The target is a thioesterase superfamily protein from Gammaproteobacteria.

Target sequence: MTSDDKIPAGFHLVEAAPGFDVHMGNIYIKEAGEKKVLGFRVQDYHLNKAGTCHGGVLTYLADMQLVAVQDQISSNNFHFPTKNLDIDFIAPVPRGAWLEIEADLVRETKGTLYSHAVMKVDDRIVVRTTACYHIAQ

Starting antibody Fv, numbered sequentially along each chain: VH: EVQLVESGGGLVQPGGSLRLSCAASGFALSLYFMSWVRQAPGKGPEWVANIKPSKKKIHYVDSVKGRFTISRDNAKNSLYLQMNSLRAEDTAVYYCARIMFFYGFFTYWGQGTLVTVSS VL: DIQMTQSPSSLSASVGDRVTVTCRASEFIDDYLNWYQQKPGKAPKVLIYASSYLRSGVPSRFSGSGSGTDFTLTISSLQPEDFATYYCQQHRGNSYTFGQGTKLEIK

Predicted structure:
């Protein structure tokens, strides 16, 4: 479904986790200095009945902020179930938009990851989000 | 296509040192967790070390701590294992491997390089 | 550290047989268990992850089950290309441990 000709330079496909993620469409990642940025192309099947990106899709992408911060995590574990996800839907996301997700790890305790992220379309913030993930032991 | 090619194995005396290299192609090493896994003759695999893209998050199996150092050079798309104070029990085929983030399995492996530690 | 014990150590079977390999963890690892196949002279290849999910491209005759401490790999109808050594691997903690392997020989 996604064309490589429509993906901005520097972005590489992220290997989808098996299951739910396979059905949501391709997520891309690039290096931006010391940070990673996720990219996502809004497709027709992501739209709500008003013709903008469904809030559920944006919620899924907010949950995926974990992928953007993966190299900041000091635990050698790979199992981080979502504990809490807070999302502000700031502006509508149009059909065909290229979303960029910028995230930071705020803190890692023995049992919990704390992160926050923004999503942008054309450098305009459209979502603000924070997340907590459990570090499975 | 993803490829990992190990080199630098050989015969070395106990107490000696050896540096393994792994050249990666088909993906940007800077985006992935990388690992060394070894397998002694007739034995199961043994995880040796992980290094995250940031280079600062490194983990070792206890038996090699203080003796082995994993590193990467993202500009050369290469992974390294410096092995010092080698012992007979370090004799193994050493594999460079890429880790699947969500499920902790070793997705791609190289063909391995043999390290033999004997007098 | 979590120890992984496989049984049997080796197994002889004929083409078409149903084959079962077991793996036991020394402590609870939920479903954080992967299965690998290794052919002589080659690196291991992951077949099953999260105890029961087949990796893309793995034949449907392979299946996995279990959670907690006891896990099973099953081959429903053994094929000649399934001659190999099979390993389980846990990843619950900050280390990864493999079982000793089960060698499957064609009778």
């Amino acid at each position: 479904m996604t064309s490589d000709d429509k993906i901005p330079a520097g972005f590489h496909l992220v290997e989808a986790a098996p299951g739910f993620d396979v059905h949501m469409g391709n997520i891309y990642i690039k290096e931006a200095g010391e940070k990673k940025v996720l990219g996502f192309r809004v497709q027709d099947y992501h739209l709500n009945k008003a013709g903008t990106c469904h809030g559920g899709v944006l919620t899924y992408l907010a949950d995926m902020q974990l992928v953007a911060v993966q190299d900041q995590i000091s635990s050698n574990n790979f199992h981080f179930p979502t504990k809490n996800l807070d999302i502000d839907f700031i502006a509508p996301v149009p059909r065909g938009a290229w979303l960029e997700i910028e995230a930071d790890l705020v803190r890692e305790t023995k049992g919990t990851l704390y992160s926050h992220a923004v999503m942008k379309v054309d450098d305009r913030i459209v979502v603000r989000t924070t997340a907590c993930y459990h570090i499975a032991q | 296509e993803v490829q990992l090619v190990e080199s630098g194995g050989g015969l070395v005396q106990p107490g000696g040192s050896l540096r393994l290299s792994c050249a990666a192609s088909g993906f940007a090493l800077s985006l992935y967790f990388m690992s060394w896994v070894r397998q002694a003759p007739g034995k199961g695999p043994e995880w040796v070390a992980n290094i995250k893209p940031s280079k600062k998050k490194i983990h070792y199996v206890d038996s090699v701590k203080g003796r082995f150092t994993i590193s990467r050079d993202n500009a050369k798309n290469s992974l390294y294992l410096q092995m010092n104070s080698l012992r007979a029990e370090d004799t193994a085929v050493y594999y460079c491997a890429r880790i699947m983030f969500f499920y902790g399995f070793f997705t791609y492996w190289g063909q391995g390089t043999l390290v033999t530690v004997s007098s | 550290d979590i120890q992984m014990t496989q049984s049997p150590s080796s197994l002889s079977a004929s083409v078409g047989d149903r084959v079962t390999v077991t793996c036991r963890a020394s402590e609870f690892i939920d479903d954080y268990l992967n299965w690998y196949q290794q052919k002589p002279g080659k690196a291991p290849k992951v077949l099953i992850y999260a105890s029961s999910y087949l990796r893309s491209g793995v034949p449907s005759r392979f299946s996995g089950s279990g959670s907690g401490t006891d896990f099973t790999l099953t081959i429903s109808s053994l094929q000649p290309e399934d001659f190999a050594t099979y390993y389980c691997q846990q990843h619950r903690g900050n280390s990864y441990t493999f079982g000793q392997g089960t060698k499957l020989e064609i009778k």

All structures and effects here come from prediction, not measurement, and real binding may differ.

Light Tyr32→Phe + light Arg92→Ser is predicted to be unfavorable for binding. In the starting template, Tyr32 in CDR-L1 rests against target His79 and Ala136, while Arg92 in CDR-L3 hydrogen-bonds to target Asn77 and Gln137. The variant cannot be placed reliably, and neither replacement can be singled out.

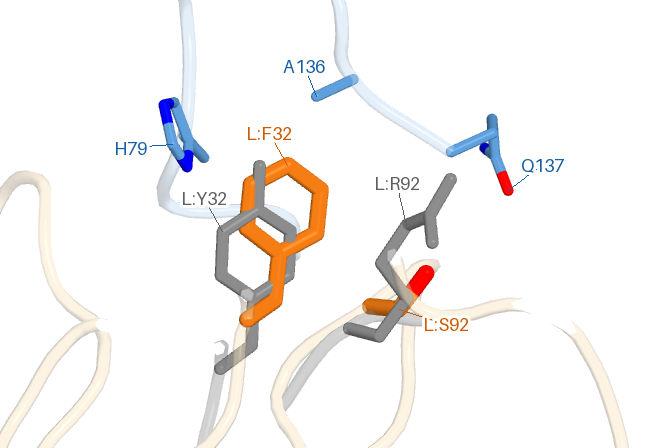
Light Tyr32→Phe + light Arg92→Ser by target His79, Ala136 and Gln137, with old side chains gray, new ones orange and target residues blue. The close-ups each come from a single predicted structure, whose polar contacts are dashed; some don't hold up in repeat predictions, and the text doesn't count them.

Introduce heavy Leu31→Lys + light Tyr32→Phe and you get a large decline in predicted binding. Leu31 in CDR-H1 sits against target His12, Ile29 and Lys36. A lysine there may suffer from burial and like-charge repulsion, but the pose is uncertain and the light replacement could also contribute.

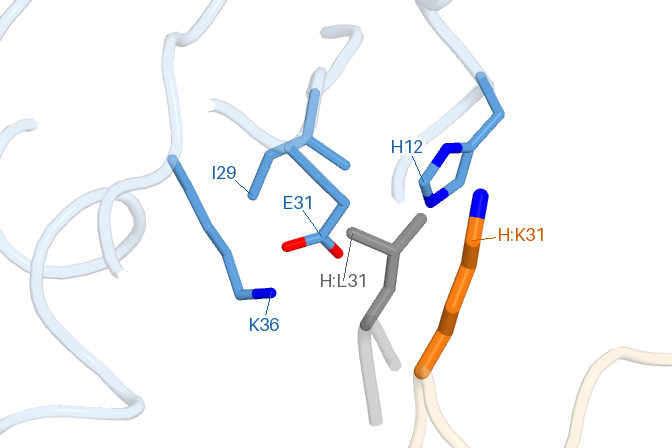
Heavy Leu31→Lys with target His12, Ile29, Glu31 and Lys36.

With heavy Ser30→Asn, predicted affinity is similar to the template's. Both side chains hydrogen-bond to target Glu31, so either small donor seems to serve at this CDR-H1 position. Serine stays.

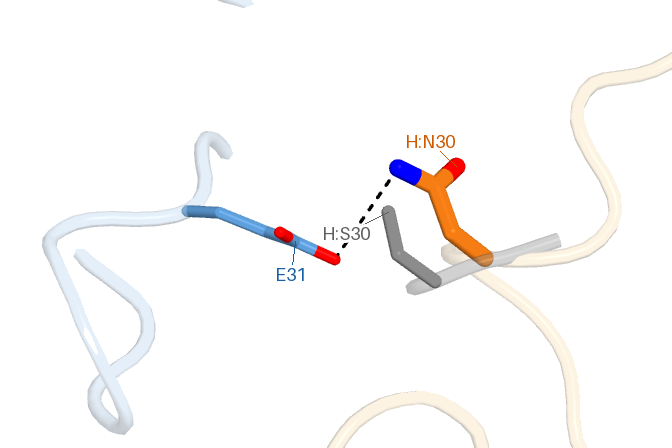
Heavy Ser30→Asn beside target Glu31.

Once heavy Tyr103→Glu is introduced, the modelled interaction weakens. This CDR-H3 ring lies on target Ala17 and Pro18. The variant has no dependable pose, but a carboxylate is plausibly a poor cover for that nonpolar surface.

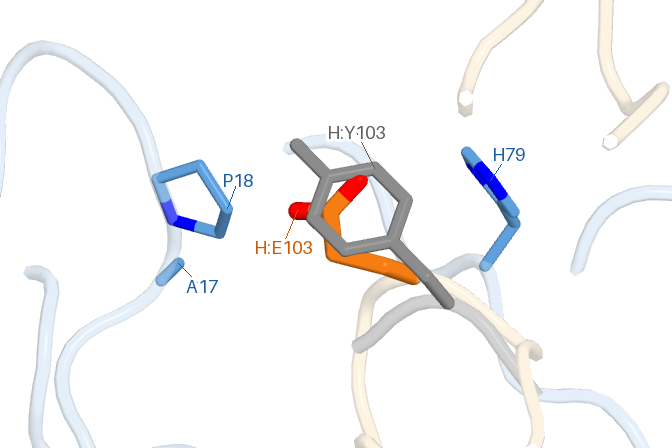
Heavy Tyr103→Glu near target Ala17, Pro18 and His79.

Light Tyr96→Phe is favorable for predicted binding and becomes the template. The CDR-L3 tyrosine hydrogen-bonds to target Asn76 and touches Phe78, whereas phenylalanine keeps only the Phe78 contact. Light Asn94 also loses a bond to the target Asn77 backbone. The contacts alone do not explain the gain, though burying the hydroxyl may cost more than its bonds repay.

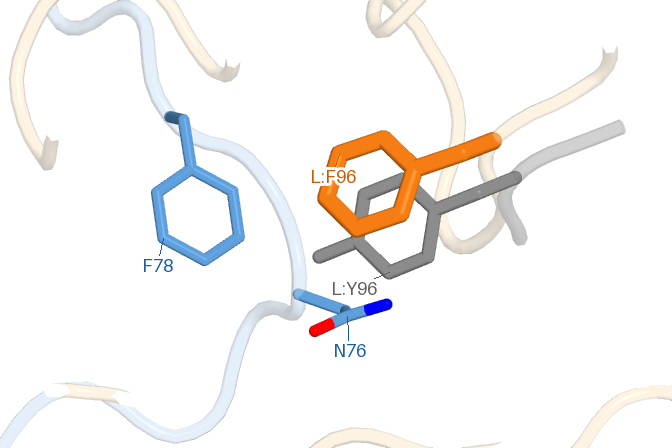
Light Tyr96→Phe with target Asn76 and Phe78.

Make heavy Tyr32→Glu + heavy Phe33→Arg and computed binding falls sharply. In CDR-H1, Tyr32 only grazes target Leu13, Val14 and Glu15, while Phe33 presses against Gln70 and Phe78. An acid near Glu15 and a charge in place of nonpolar packing are both suspects, but no trustworthy pose emerges.

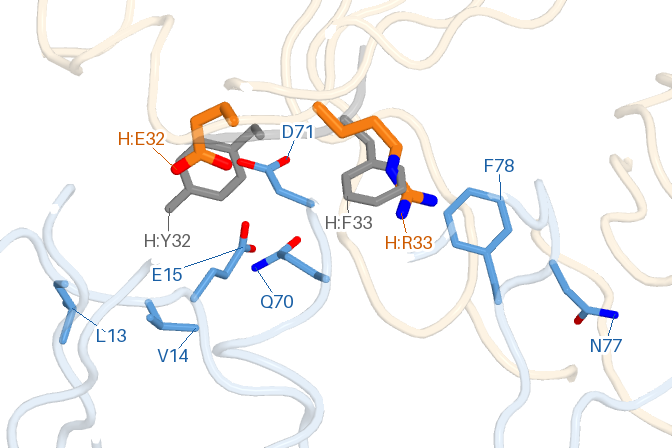
Heavy Tyr32→Glu + heavy Phe33→Arg with target Leu13 to Glu15, Gln70, Asp71, Asn77 and Phe78.

For heavy Met100→Arg, expected affinity is lower than the template's. Methionine in CDR-H3 covers target Glu15, Ala17 and Pro18. Arginine trades that for a hydrogen bond to the Glu15 backbone, with no salt bridge. Heavy Phe102 also loses target Met64 and Val67, so reduced hydrophobic packing is a likely cause.

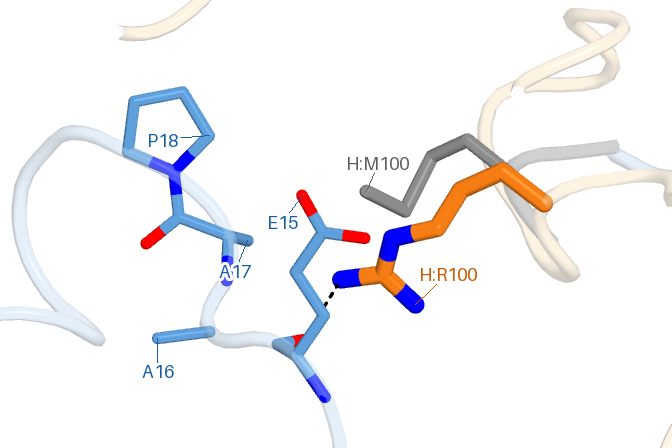
Heavy Met100→Arg along target Glu15, Ala16, Ala17 and Pro18.

After light Arg92→Tyr, the modelled interaction persists essentially unaltered. The hydrogen bond to the target Gln137 backbone gives way to ring packing on Ala136 and Gln137. The positive charge appears dispensable, but the template keeps arginine.

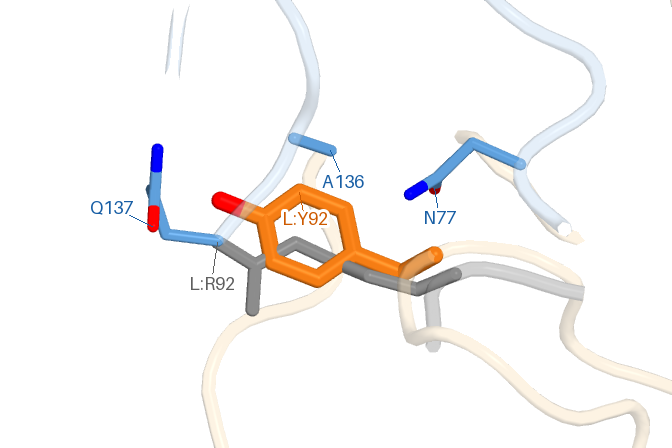
Light Arg92→Tyr near target Asn77, Ala136 and Gln137.

Heavy Thr107→Ile is expected to be unfavorable for binding. Either residue at this CDR-H3 position just brushes target Glu15. Heavy Tyr103 loses target Pro18, but heavy Phe101, Phe102 and Tyr108 all gain contacts, leaving no clear explanation for the decline.

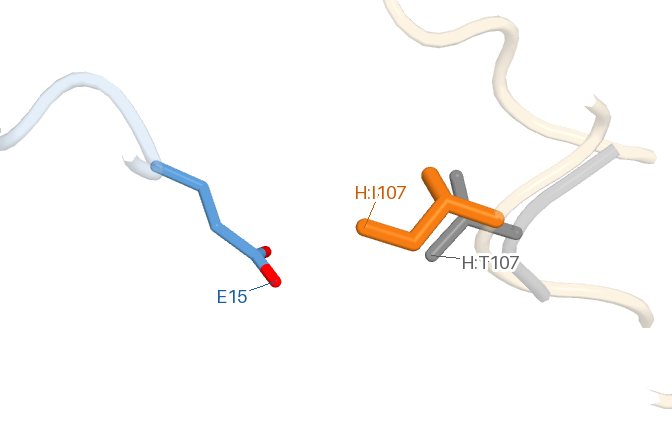
Heavy Thr107→Ile beside target Glu15.

Introduce heavy Ala28→Pro + heavy Lys57→His and predicted binding improves, giving a new template. Alanine has no stable contact, while proline meets target His12 and may stiffen CDR-H1. In CDR-H2, histidine spreads over target Gln72, Ile73 and Ser74, where lysine reaches only Ser74. Several contacts with target Pro18 disappear. The added packing may outweigh that loss, though the credit cannot be divided between the replacements.

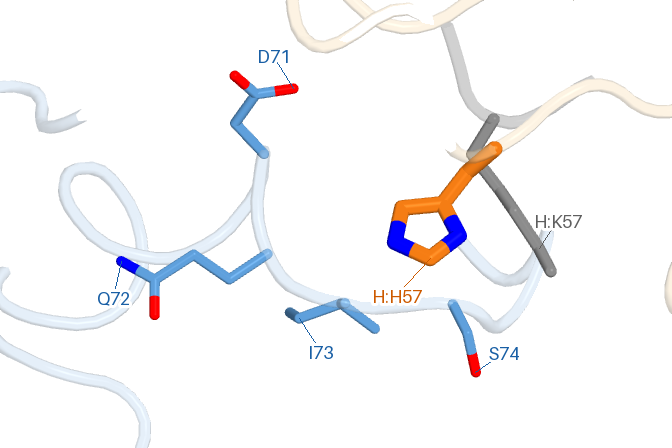
Heavy Lys57→His with target Asp71, Gln72, Ile73 and Ser74.

With heavy Tyr32→Ile + heavy Phe102→Trp, computed affinity is about level with the template's. Isoleucine drops tyrosine's hydrogen bond to the target Leu13 backbone. Tryptophan in CDR-H3 keeps target Met64 and Val67 and adds Ala17 and Leu66. This hydrophobic patch seems to have room for a larger ring, and the two effects may cancel. Neither replacement is kept.

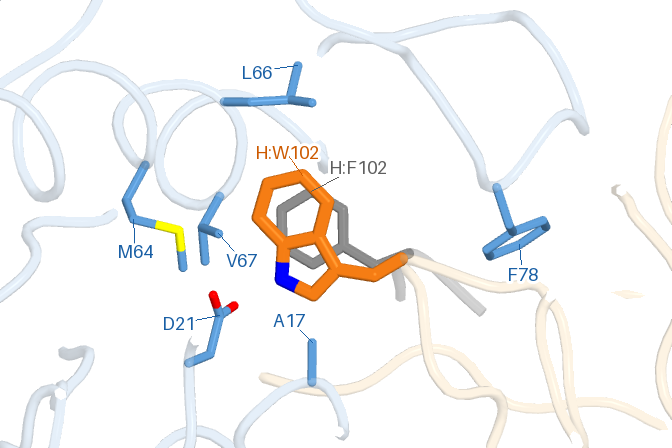
Heavy Phe102→Trp among target Ala17, Asp21, Met64, Leu66, Val67 and Phe78.

Once heavy Phe33→Val is in place, the predicted interaction strengthens, and this variant takes over as template. Valine gives up target Gln70 but still touches Phe78. Heavy Tyr103 shifts from target Ala17 to Pro18 and gains a backbone-to-backbone hydrogen bond with Phe78. A smaller nonpolar residue may let the neighboring loops settle more comfortably.

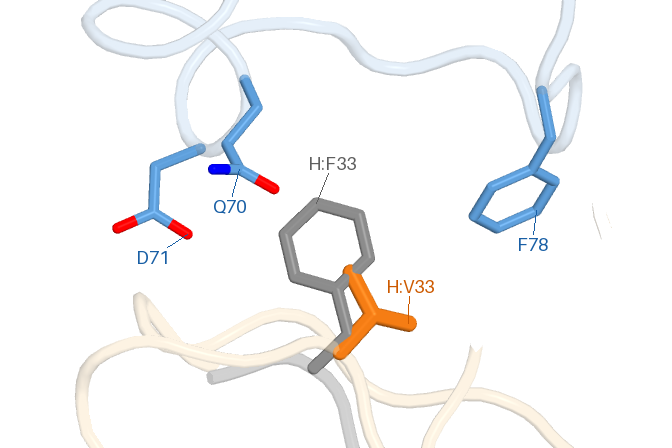
Heavy Phe33→Val with target Gln70, Asp71 and Phe78.

Heavy Tyr108→Arg + light Arg92→Ser comes out neutral for predicted binding and is not carried forward. Tyr108, at the end of CDR-H3, hardly reaches target Glu15, and arginine finds no lasting partner. Serine loses the bond to target Gln137, while light Arg55 gains a salt bridge to Glu15 and light Tyr32 a hydrogen bond to target His79, perhaps compensating. Serine is thus tolerated in this setting, although the earlier pair containing it fared worse.

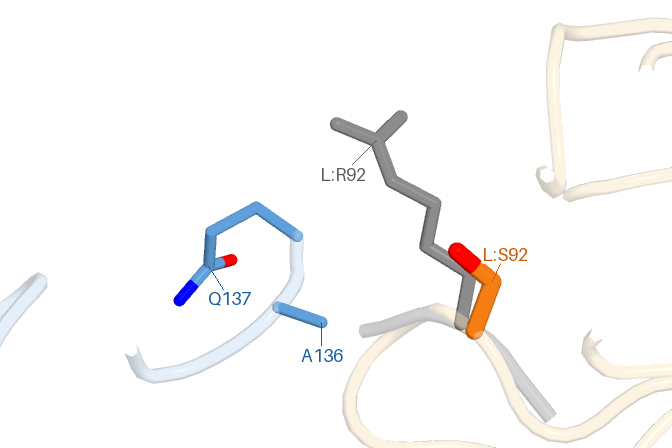
Light Arg92→Ser near target Ala136 and Gln137.

Put in light Tyr32→Ile + light Phe96→Met and there is no real shift in modelled binding. Isoleucine keeps target His79 but loses Ala136, and methionine still contacts target Phe78. Neither position seems to require a ring, and the earlier losses with light Tyr32→Phe are hard to blame on the missing hydroxyl alone. The template stands.

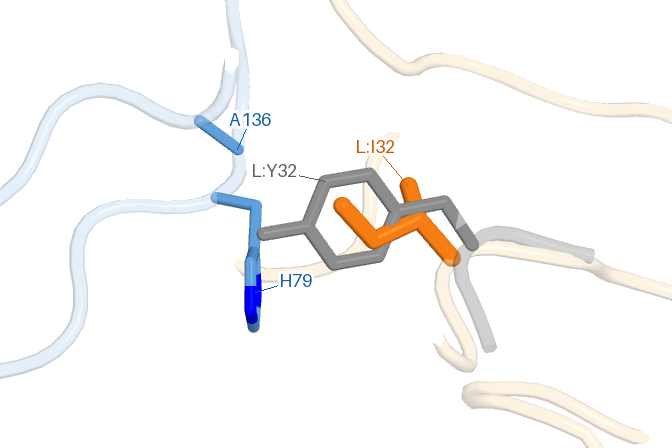
Light Tyr32→Ile with target His79 and Ala136.

For heavy Tyr103→Phe, expected affinity is close to the template's, so tyrosine remains. The ring moves from target Pro18 to Ala17, and the backbone bond to Phe78 survives. Taken with the glutamate result, this suggests the ring matters more than its hydroxyl.

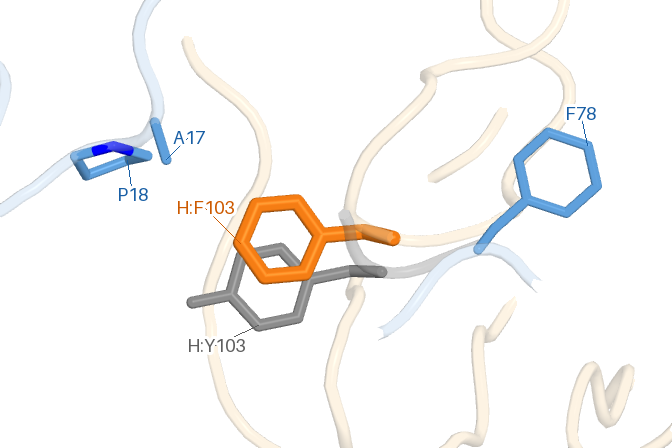
Heavy Tyr103→Phe with target Ala17, Pro18 and Phe78.

The best design carries heavy Ala28→Pro + heavy Phe33→Val + heavy Lys57→His + light Tyr96→Phe. It is predicted to bind far better than the start, with moderate confidence in the modelled interface.

Final sequence: VH: EVQLVESGGGLVQPGGSLRLSCAASGFPLSLYVMSWVRQAPGKGPEWVANIKPSKKHIHYVDSVKGRFTISRDNAKNSLYLQMNSLRAEDTAVYYCARIMFFYGFFTYWGQGTLVTVSS VL: DIQMTQSPSSLSASVGDRVTVTCRASEFIDDYLNWYQQKPGKAPKVLIYASSYLRSGVPSRFSGSGSGTDFTLTISSLQPEDFATYYCQQHRGNSFTFGQGTKLEIK

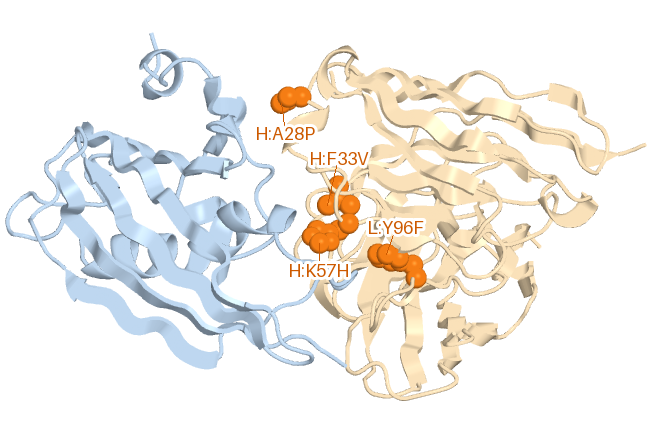
The final complex, with the target pale blue, the binder pale orange and side chains that differ from the start as orange spheres.

The predictions favor nonpolar side chains around target Phe78: a small one at heavy 33, and phenylalanine or methionine at light 96, alongside heavy Ile99 and Phe101. They also favor methionine at heavy 100 and a ring at heavy 103 over the target's Ala17 and Pro18, with an aromatic at heavy 102 against Met64, Leu66 and Val67. Heavy Pro28 and His57 help as a pair, and heavy Leu31 and Thr107 are best retained.

Around that packing, the model keeps a hydrogen-bond donor at heavy 30 for target Glu31. It also keeps polar contacts that no variant replaces: heavy Arg98 with target Glu15, and heavy Asn50, Lys52 and His59 plus light Asn94 with the target's Gln70 to Asn76 stretch. Light 92 looks comparatively permissive. What the predictions most consistently disfavor is putting charge in place of nonpolar packing, seen directly at heavy 100 and 103 and suggested by the paired replacements at heavy 31 and 33.